Reshaping a helical minibinder against ribosomal protein bS6

The target is bS6, a protein of the small ribosomal subunit, here from Spirochaetia. Its binding site is a face of beta strands with an adjoining loop, where hydrophobic side chains lie among charged and polar ones.

Target sequence: MKNYELITILKESESVEETVNTVQEIIKRYNGQVSNQETWGRKNLNYARQDINTGSFHLFQCKMPAESVKEVARELKIQGGLLQFMIKAVA

Starting binder, 87 residues: SEAEKARELFFLVYIIGLLILLVIEQLENKGVHPEVVEDLRKFFTELMDYPREDIRDVMEKYTPKVGGFFPKEMKRIIGKALEVLDQ

In silico complex, binder last:
Amino acid sequence: MKNYELITILKESESVEETVNTVQEIIKRYNGQVSNQETWGRKNLNYARQDINTGSFHLFQCKMPAESVKEVARELKIQGGLLQFMIKAVA
Amino acid sequence: SEAEKARELFFLVYIIGLLILLVIEQLENKGVHPEVVEDLRKFFTELMDYPREDIRDVMEKYTPKVGGFFPKEMKRIIGKALEVLDQ
Repeated sequence: MKNYELITILKESESVEETVNTVQEIIKRYNGQVSNQETWGRKNLNYARQDINTGSFHLFQCKMPAESVKEVARELKIQGGLLQFMIKAVA
Repeated sequence: SEAEKARELFFLVYIIGLLILLVIEQLENKGVHPEVVEDLRKFFTELMDYPREDIRDVMEKYTPKVGGFFPKEMKRIIGKALEVLDQ
């Protein structure tokens, strides 16, 4: 079990609460646990990529087996409620 | 406090990193500007390097090369990060 920070941009055109729950479920599915979740607020992205006007930034502090990271990333990539994410190991 | 400044800067840098990845995704989806995509990947890598102590230098190195592709909010967040560095 190692410590990770998952940093995400969530779509505001969908339910942010549902997307947060889905992220937590994905982490739990691969033997992880979320120890803390913080909102970093809304930012106006004003992006030319179609209909992406705002995004909600969320931090998930979590623990999971290192071998789970690739599987979690794969599942997160297909979630329609995420604009972007990164997973970073915490020392 | 210095600890609060360090945490704020850390989160601003993370946000910038996510926005870099979003810009890369958009350019790759359109199949355009491969040299800019390459520079953006270098920017992301250097910015996220854990032992990095000169975040200002990284931002100043890459902004002239790729800054034309940044969303307005990204430019604002970069400016905020530079302000925190000056405190």

All structures and effects on binding described here are computed from models of the complex, and none is measured.

At the start, the binder's first helix lays F11, Y14, I15, L18 and L21 across the target's strands, while F44 and M48 of its second helix meet target M86. Each trial alters the parent, meaning the best design so far, and is compared with it. All changes are in the binder.

Trial 1 makes R7→K/E73→N. Following these changes, the target is predicted to be bound far worse than by the parent. Binder R7 forms a salt bridge with target E38, and binder E73, in the fourth helix, rests against target K43 and N44. Lysine keeps the charge of arginine with less reach, and asparagine removes a negative charge beside a target lysine. Either could matter, but the variant cannot be placed reliably on the target, so its contacts are unknown. The parent stays.

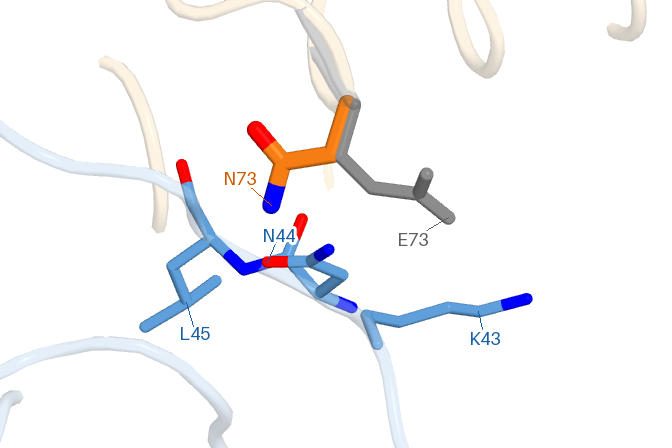
E73→N, with the variant laid onto the parent's pose near target K43, N44 and L45; the old side chain is gray, the new one orange and the target's residues blue. Only one of the repeated predictions is pictured each time, with dashes for its possible hydrogen bonds; the discussion ignores those that don't recur across predictions.

Trial 2 makes L21→N/E73→Q. Here the pair sharply lowers predicted binding. In the parent, L21 lies against target Q84 and shares a backbone hydrogen bond with it, while E73 meets target K43 and N44. Again no trustworthy pose emerges. Both variants so far remove the charge at binder position 73, which suggests a common cause, but each carries another change, in this case the loss of a hydrophobic side chain. Neither change is kept.

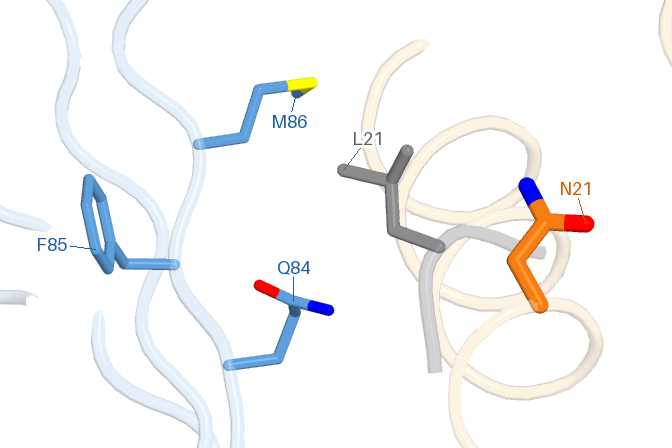
L21→N beside target Q84, F85 and M86.

Trial 3 makes F11→K. When this change is modeled, the complex is greatly stabilized. The phenylalanine touches target W40 and L59, whereas the lysine keeps only W40; elsewhere, binder I77 gains contact with target K43. Lysine can lay its methylene groups along a tryptophan ring while leaving its charged tip in water, which may suit a spot near the acidic target E38. The variant becomes the parent.

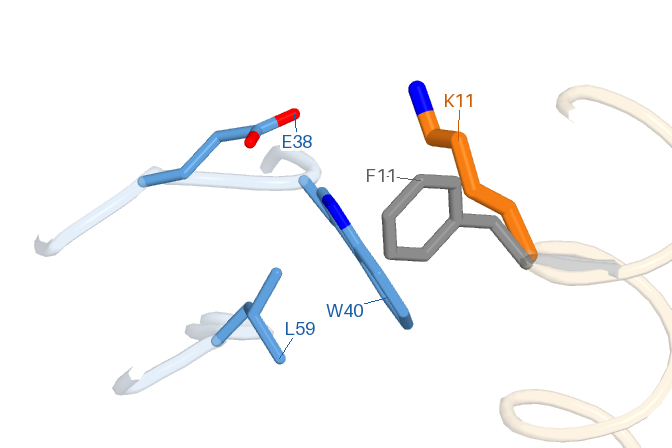
F11→K with target E38, W40 and L59.

Trial 4 makes Q26→E, which appears to have no effect on predicted binding. Glutamine and glutamate are nearly the same shape, and both rest on target Y47 from this position late in the first helix. That contact seems indifferent to the added charge. The parent is retained.

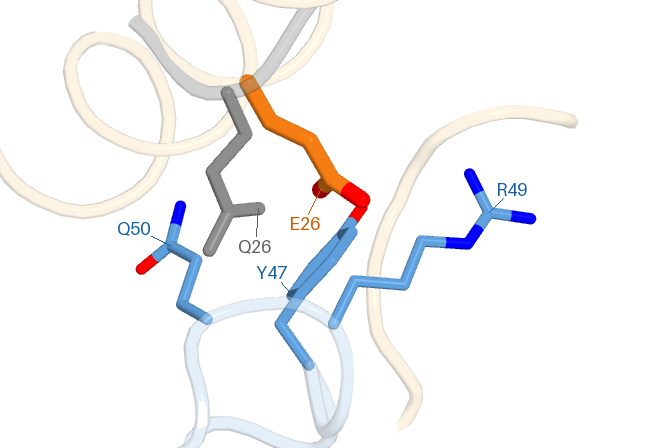
Q26→E near target Y47, R49 and Q50.

Trial 5 makes F69→V, in the third helix. Following it, the target is expected to be bound about as well as by the parent. Either side chain only grazes target Y47, so the ring probably contributes little. Binder E73 loses its contact with target K43 at no evident cost. The change is not carried forward.

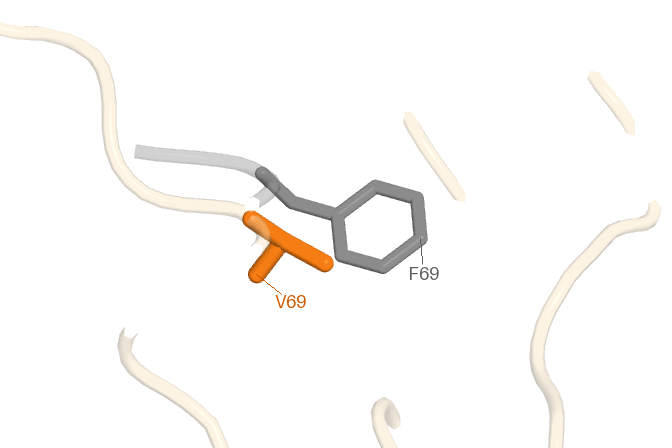
F69→V, with no target residue close enough to be drawn.

Trial 6 makes L22→D/Q26→M. Here predicted binding falls steeply. Binder L22 lies against target Q84, while the aspartate instead forms a salt bridge with target R49. The methionine gives up target Y47 and only brushes target N46 and A48. A likely explanation is that the salt bridge cannot repay the cost of stripping water from a carboxylate, and aspartate is also a poor helix former, but the two changes are not separated. Both are dropped.

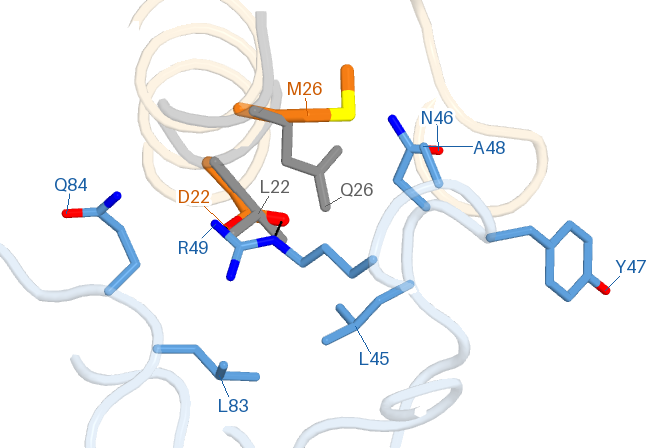
L22→D/Q26→M among target N46, Y47, A48, R49 and Q84.

Trial 7 makes Q26→E/I77→Q. When the pair is modeled, the complex is stabilized. Binder E26 now only skims target Y47, and Q77, in the fourth helix, lies against target K43 as the isoleucine does. Binder Y14 gains a hydrogen bond to target E5, although binder K80 comes near the like charge of target K43. Since Q26→E alone is neutral in the same parent, the gain probably comes from I77→Q or from the combination. A polar amide may be a better neighbor for the target's lysine, though the contacts do not settle this. Both changes enter the parent.

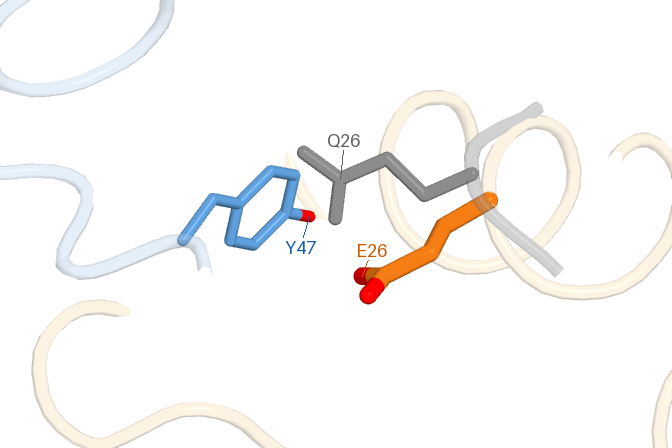
Q26→E beside target Y47.

Trial 8 makes F10→K/L19→Y, both in the first helix, and the pair appears to improve predicted binding. Binder F10 has no consistent partner, whereas K10 forms a salt bridge with target E5. Binder L19 touches target F57; the longer tyrosine keeps that contact, reaches target L45 and hydrogen bonds to the backbone of target N44. Binder Y50 also gains a backbone hydrogen bond with target K88. Together these seem to outweigh the loss of binder R7's salt bridge and of the contacts of binder L18 and L22 with target T8 and L83, respectively. Neither change can be credited alone, and the variant becomes the parent.

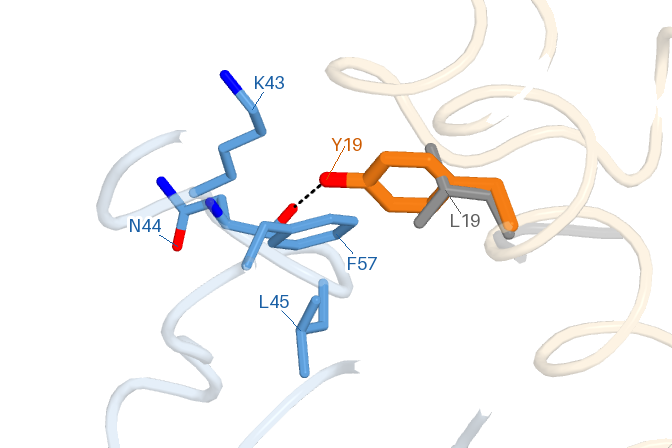
L19→Y with target K43, N44, L45 and F57.

Trial 9 makes E25→K. Following this charge reversal, the target is predicted to be held about as well as before. Both side chains sit on the first helix at the fringe of the interface, scarcely reaching target L83 and Q84, which are uncharged. Binder L22 slips off target L45 without an apparent penalty. The parent stays.

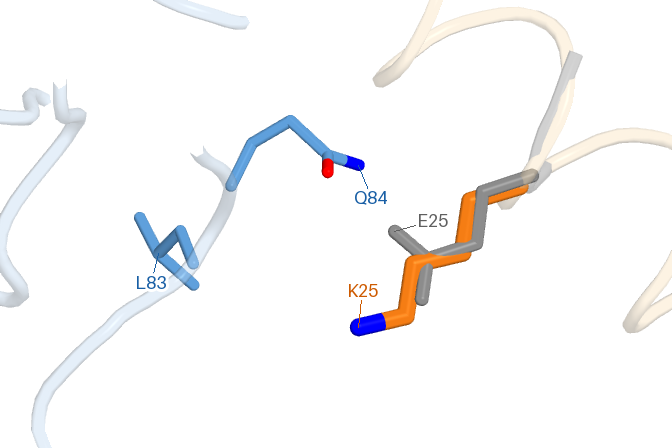
E25→K near target L83 and Q84.

Trial 10 makes I15→W/M48→D. Here the changes greatly lower computed binding. Binder I15 fits among target W40, K43 and F57. Tryptophan leaves W40 and spreads to target I9 and L45, while binder Y19 loses its hydrogen bond and its contact with target F57, and binder L22 loses target L45. This looks like crowding by an oversized ring. At binder position 48, aspartate keeps the backbone hydrogen bond with target K88 but no longer covers target M86, which binder L21 now touches. Either change could account for the loss, and neither is kept.

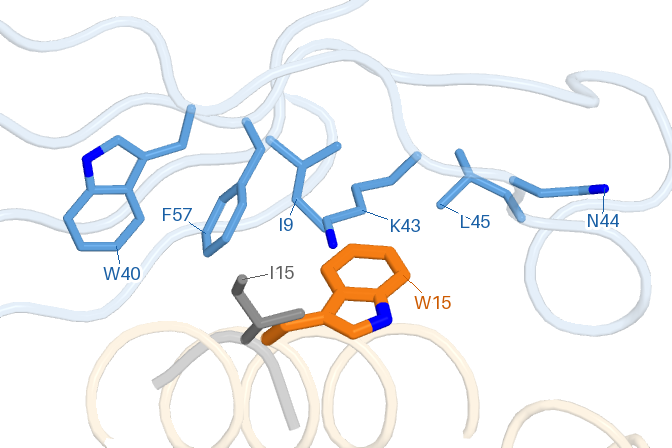
I15→W among target I9, W40, K43, L45 and F57.

Trial 11 makes I15→V/Q77→G. When these are modeled, the complex is essentially unaffected. Valine, branched like isoleucine but a carbon smaller, reaches the same target W40, K43 and F57. In this parent Q77 only grazes target K43, and glycine has no steady contact, so the amide itself seems dispensable. The backbone hydrogen bond between binder M48 and target K88 also disappears. The parent is retained.

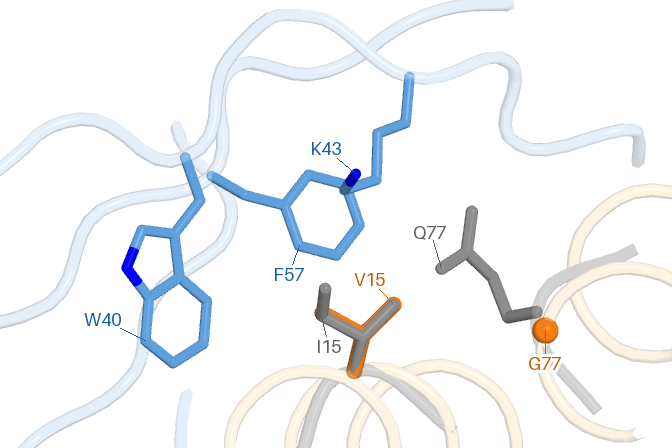
I15→V/Q77→G with target W40, K43 and F57.

Trial 12 makes K11→A/Y14→I, which appears to impair predicted binding severely. Alanine still touches target W40, as the lysine does. Isoleucine retains the tyrosine's contacts with target I7, W40, M86 and K88, but loses both packing and hydrogen bonding with target E5. Binder L18, L22 and M48 each lose a contact as well. Tyrosine plausibly suits this spot because its ring covers hydrophobic surface while its hydroxyl meets a carboxylate, though the loss of the lysine may share the blame. Both changes are discarded.

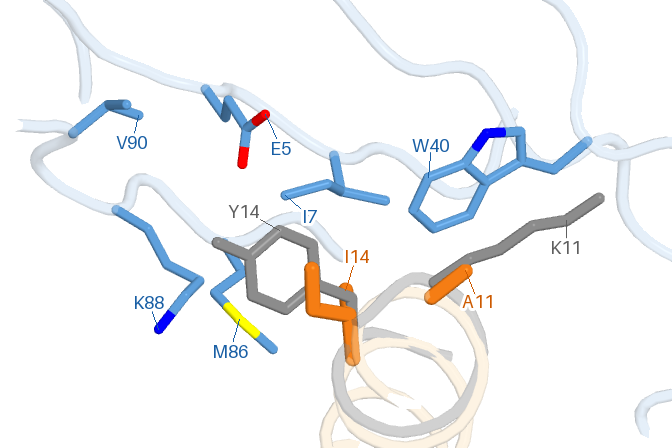
K11→A/Y14→I with target E5, I7, W40, M86 and K88.

Trial 13 makes K10→L/E26→M. Following the pair, binding is expected to match the parent's. Leucine gives up the salt bridge with target E5, and binder Y50 loses its backbone hydrogen bond with target K88. Meanwhile binder position 26 goes from brushing target R49 to resting on target Y47, and binder P71 meets target N46. The gains may offset the losses, or all may be minor. The parent stays.

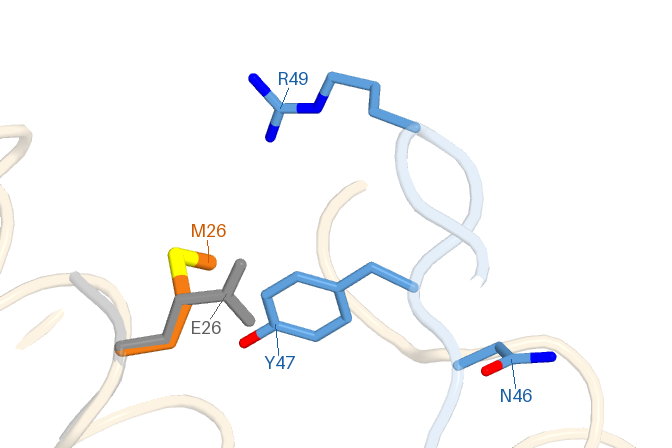
E26→M near target N46, Y47 and R49.

Trial 14 makes M48→L. Here predicted binding holds steady. Leucine preserves both the packing against target M86 and the backbone hydrogen bond with target K88, suggesting that a medium-sized hydrophobic side chain is enough. The parent keeps its methionine.

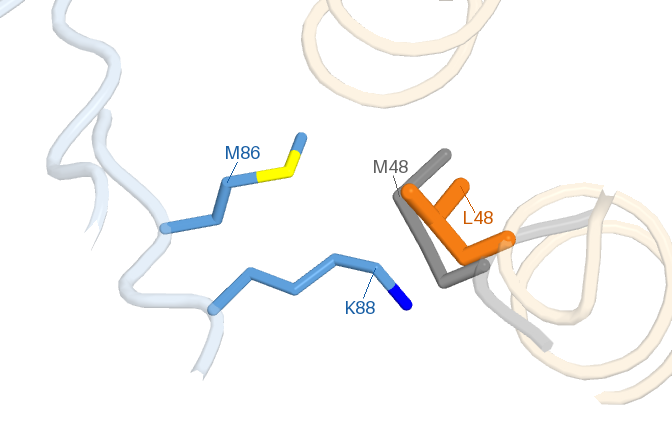
M48→L beside target M86 and K88.

Trial 15 makes Y19→N/M48→W. When the pair is modeled, the complex is destabilized. The short asparagine loses the hydrogen bond to target N44 and hardly reaches target L45 and F57. Tryptophan keeps the methionine's contacts and adds target I7, but its neighbors rearrange: binder Y14 loses target M86, binder L21 gains it, and binder L18 trades target Q84 for T8. A gap at one position, excess bulk at the other, or both could explain the result. Neither change is kept.

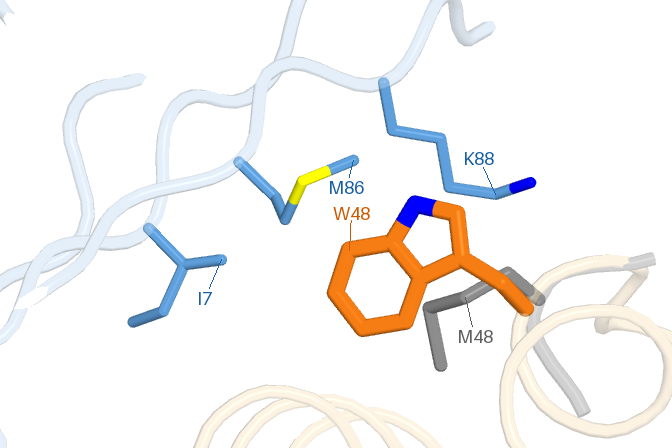
M48→W with target I7, M86 and K88.

Trial 16 makes Y19→F/G79→N, which appears to leave predicted binding unchanged. Phenylalanine cannot hydrogen bond to target N44 but still covers target L45 and F57, so the ring probably matters more than the hydroxyl. Binder position 79, in the fourth helix, has no steady target contact as either residue, and binder L18 picks up target T8. The parent is retained.

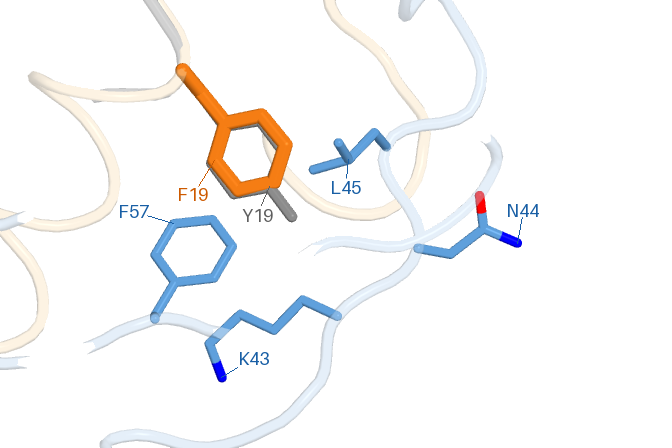
Y19→F with target K43, N44, L45 and F57.

The best design is the one made in trial 8. It carries F10→K/F11→K/L19→Y/Q26→E/I77→Q, has a confidently modeled interface, and is predicted to bind far better than the start.

Final binder: SEAEKARELKKLVYIIGLYILLVIEELENKGVHPEVVEDLRKFFTELMDYPREDIRDVMEKYTPKVGGFFPKEMKRQIGKALEVLDQ

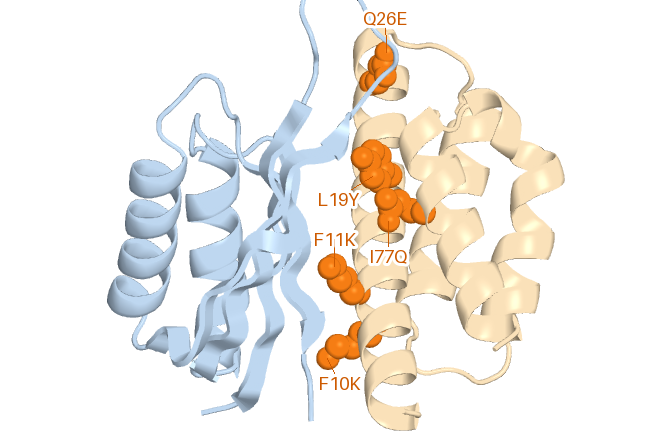
The whole final complex, with the target pale blue, the binder pale orange and the side chains that differ from the start as orange spheres.

The predictions favor a binder whose first helix lays a hydrophobic stripe across the target's strands. At its center is binder L18, never varied here, which touches target I7, I9, F57, Q84, F85 and M86. Around it, the favored binder has tyrosine at 14 to reach target E5, isoleucine or valine at 15, and an aromatic ring at 19 over target L45 and F57. Its leucines at 21 and 22 extend the stripe, and its F44, with methionine or leucine at 48, covers target M86.

Beside target W40, the models strongly prefer lysine to phenylalanine at binder position 11, the only gain traced to a single change. Binder K10 pairs with target E5 but seems replaceable, and binder positions 25, 26, 69 and 79 tolerate substitution. Position 77 of the binder accepts glutamine or glycine. The cautions all come from paired changes and are less certain: the predictions disfavor binders with short polar or acidic side chains at 19, 21, 22 or 48, with tryptophan at 15 or 48, or without Y14, and, at least in the starting design, those that give up the charge of E73.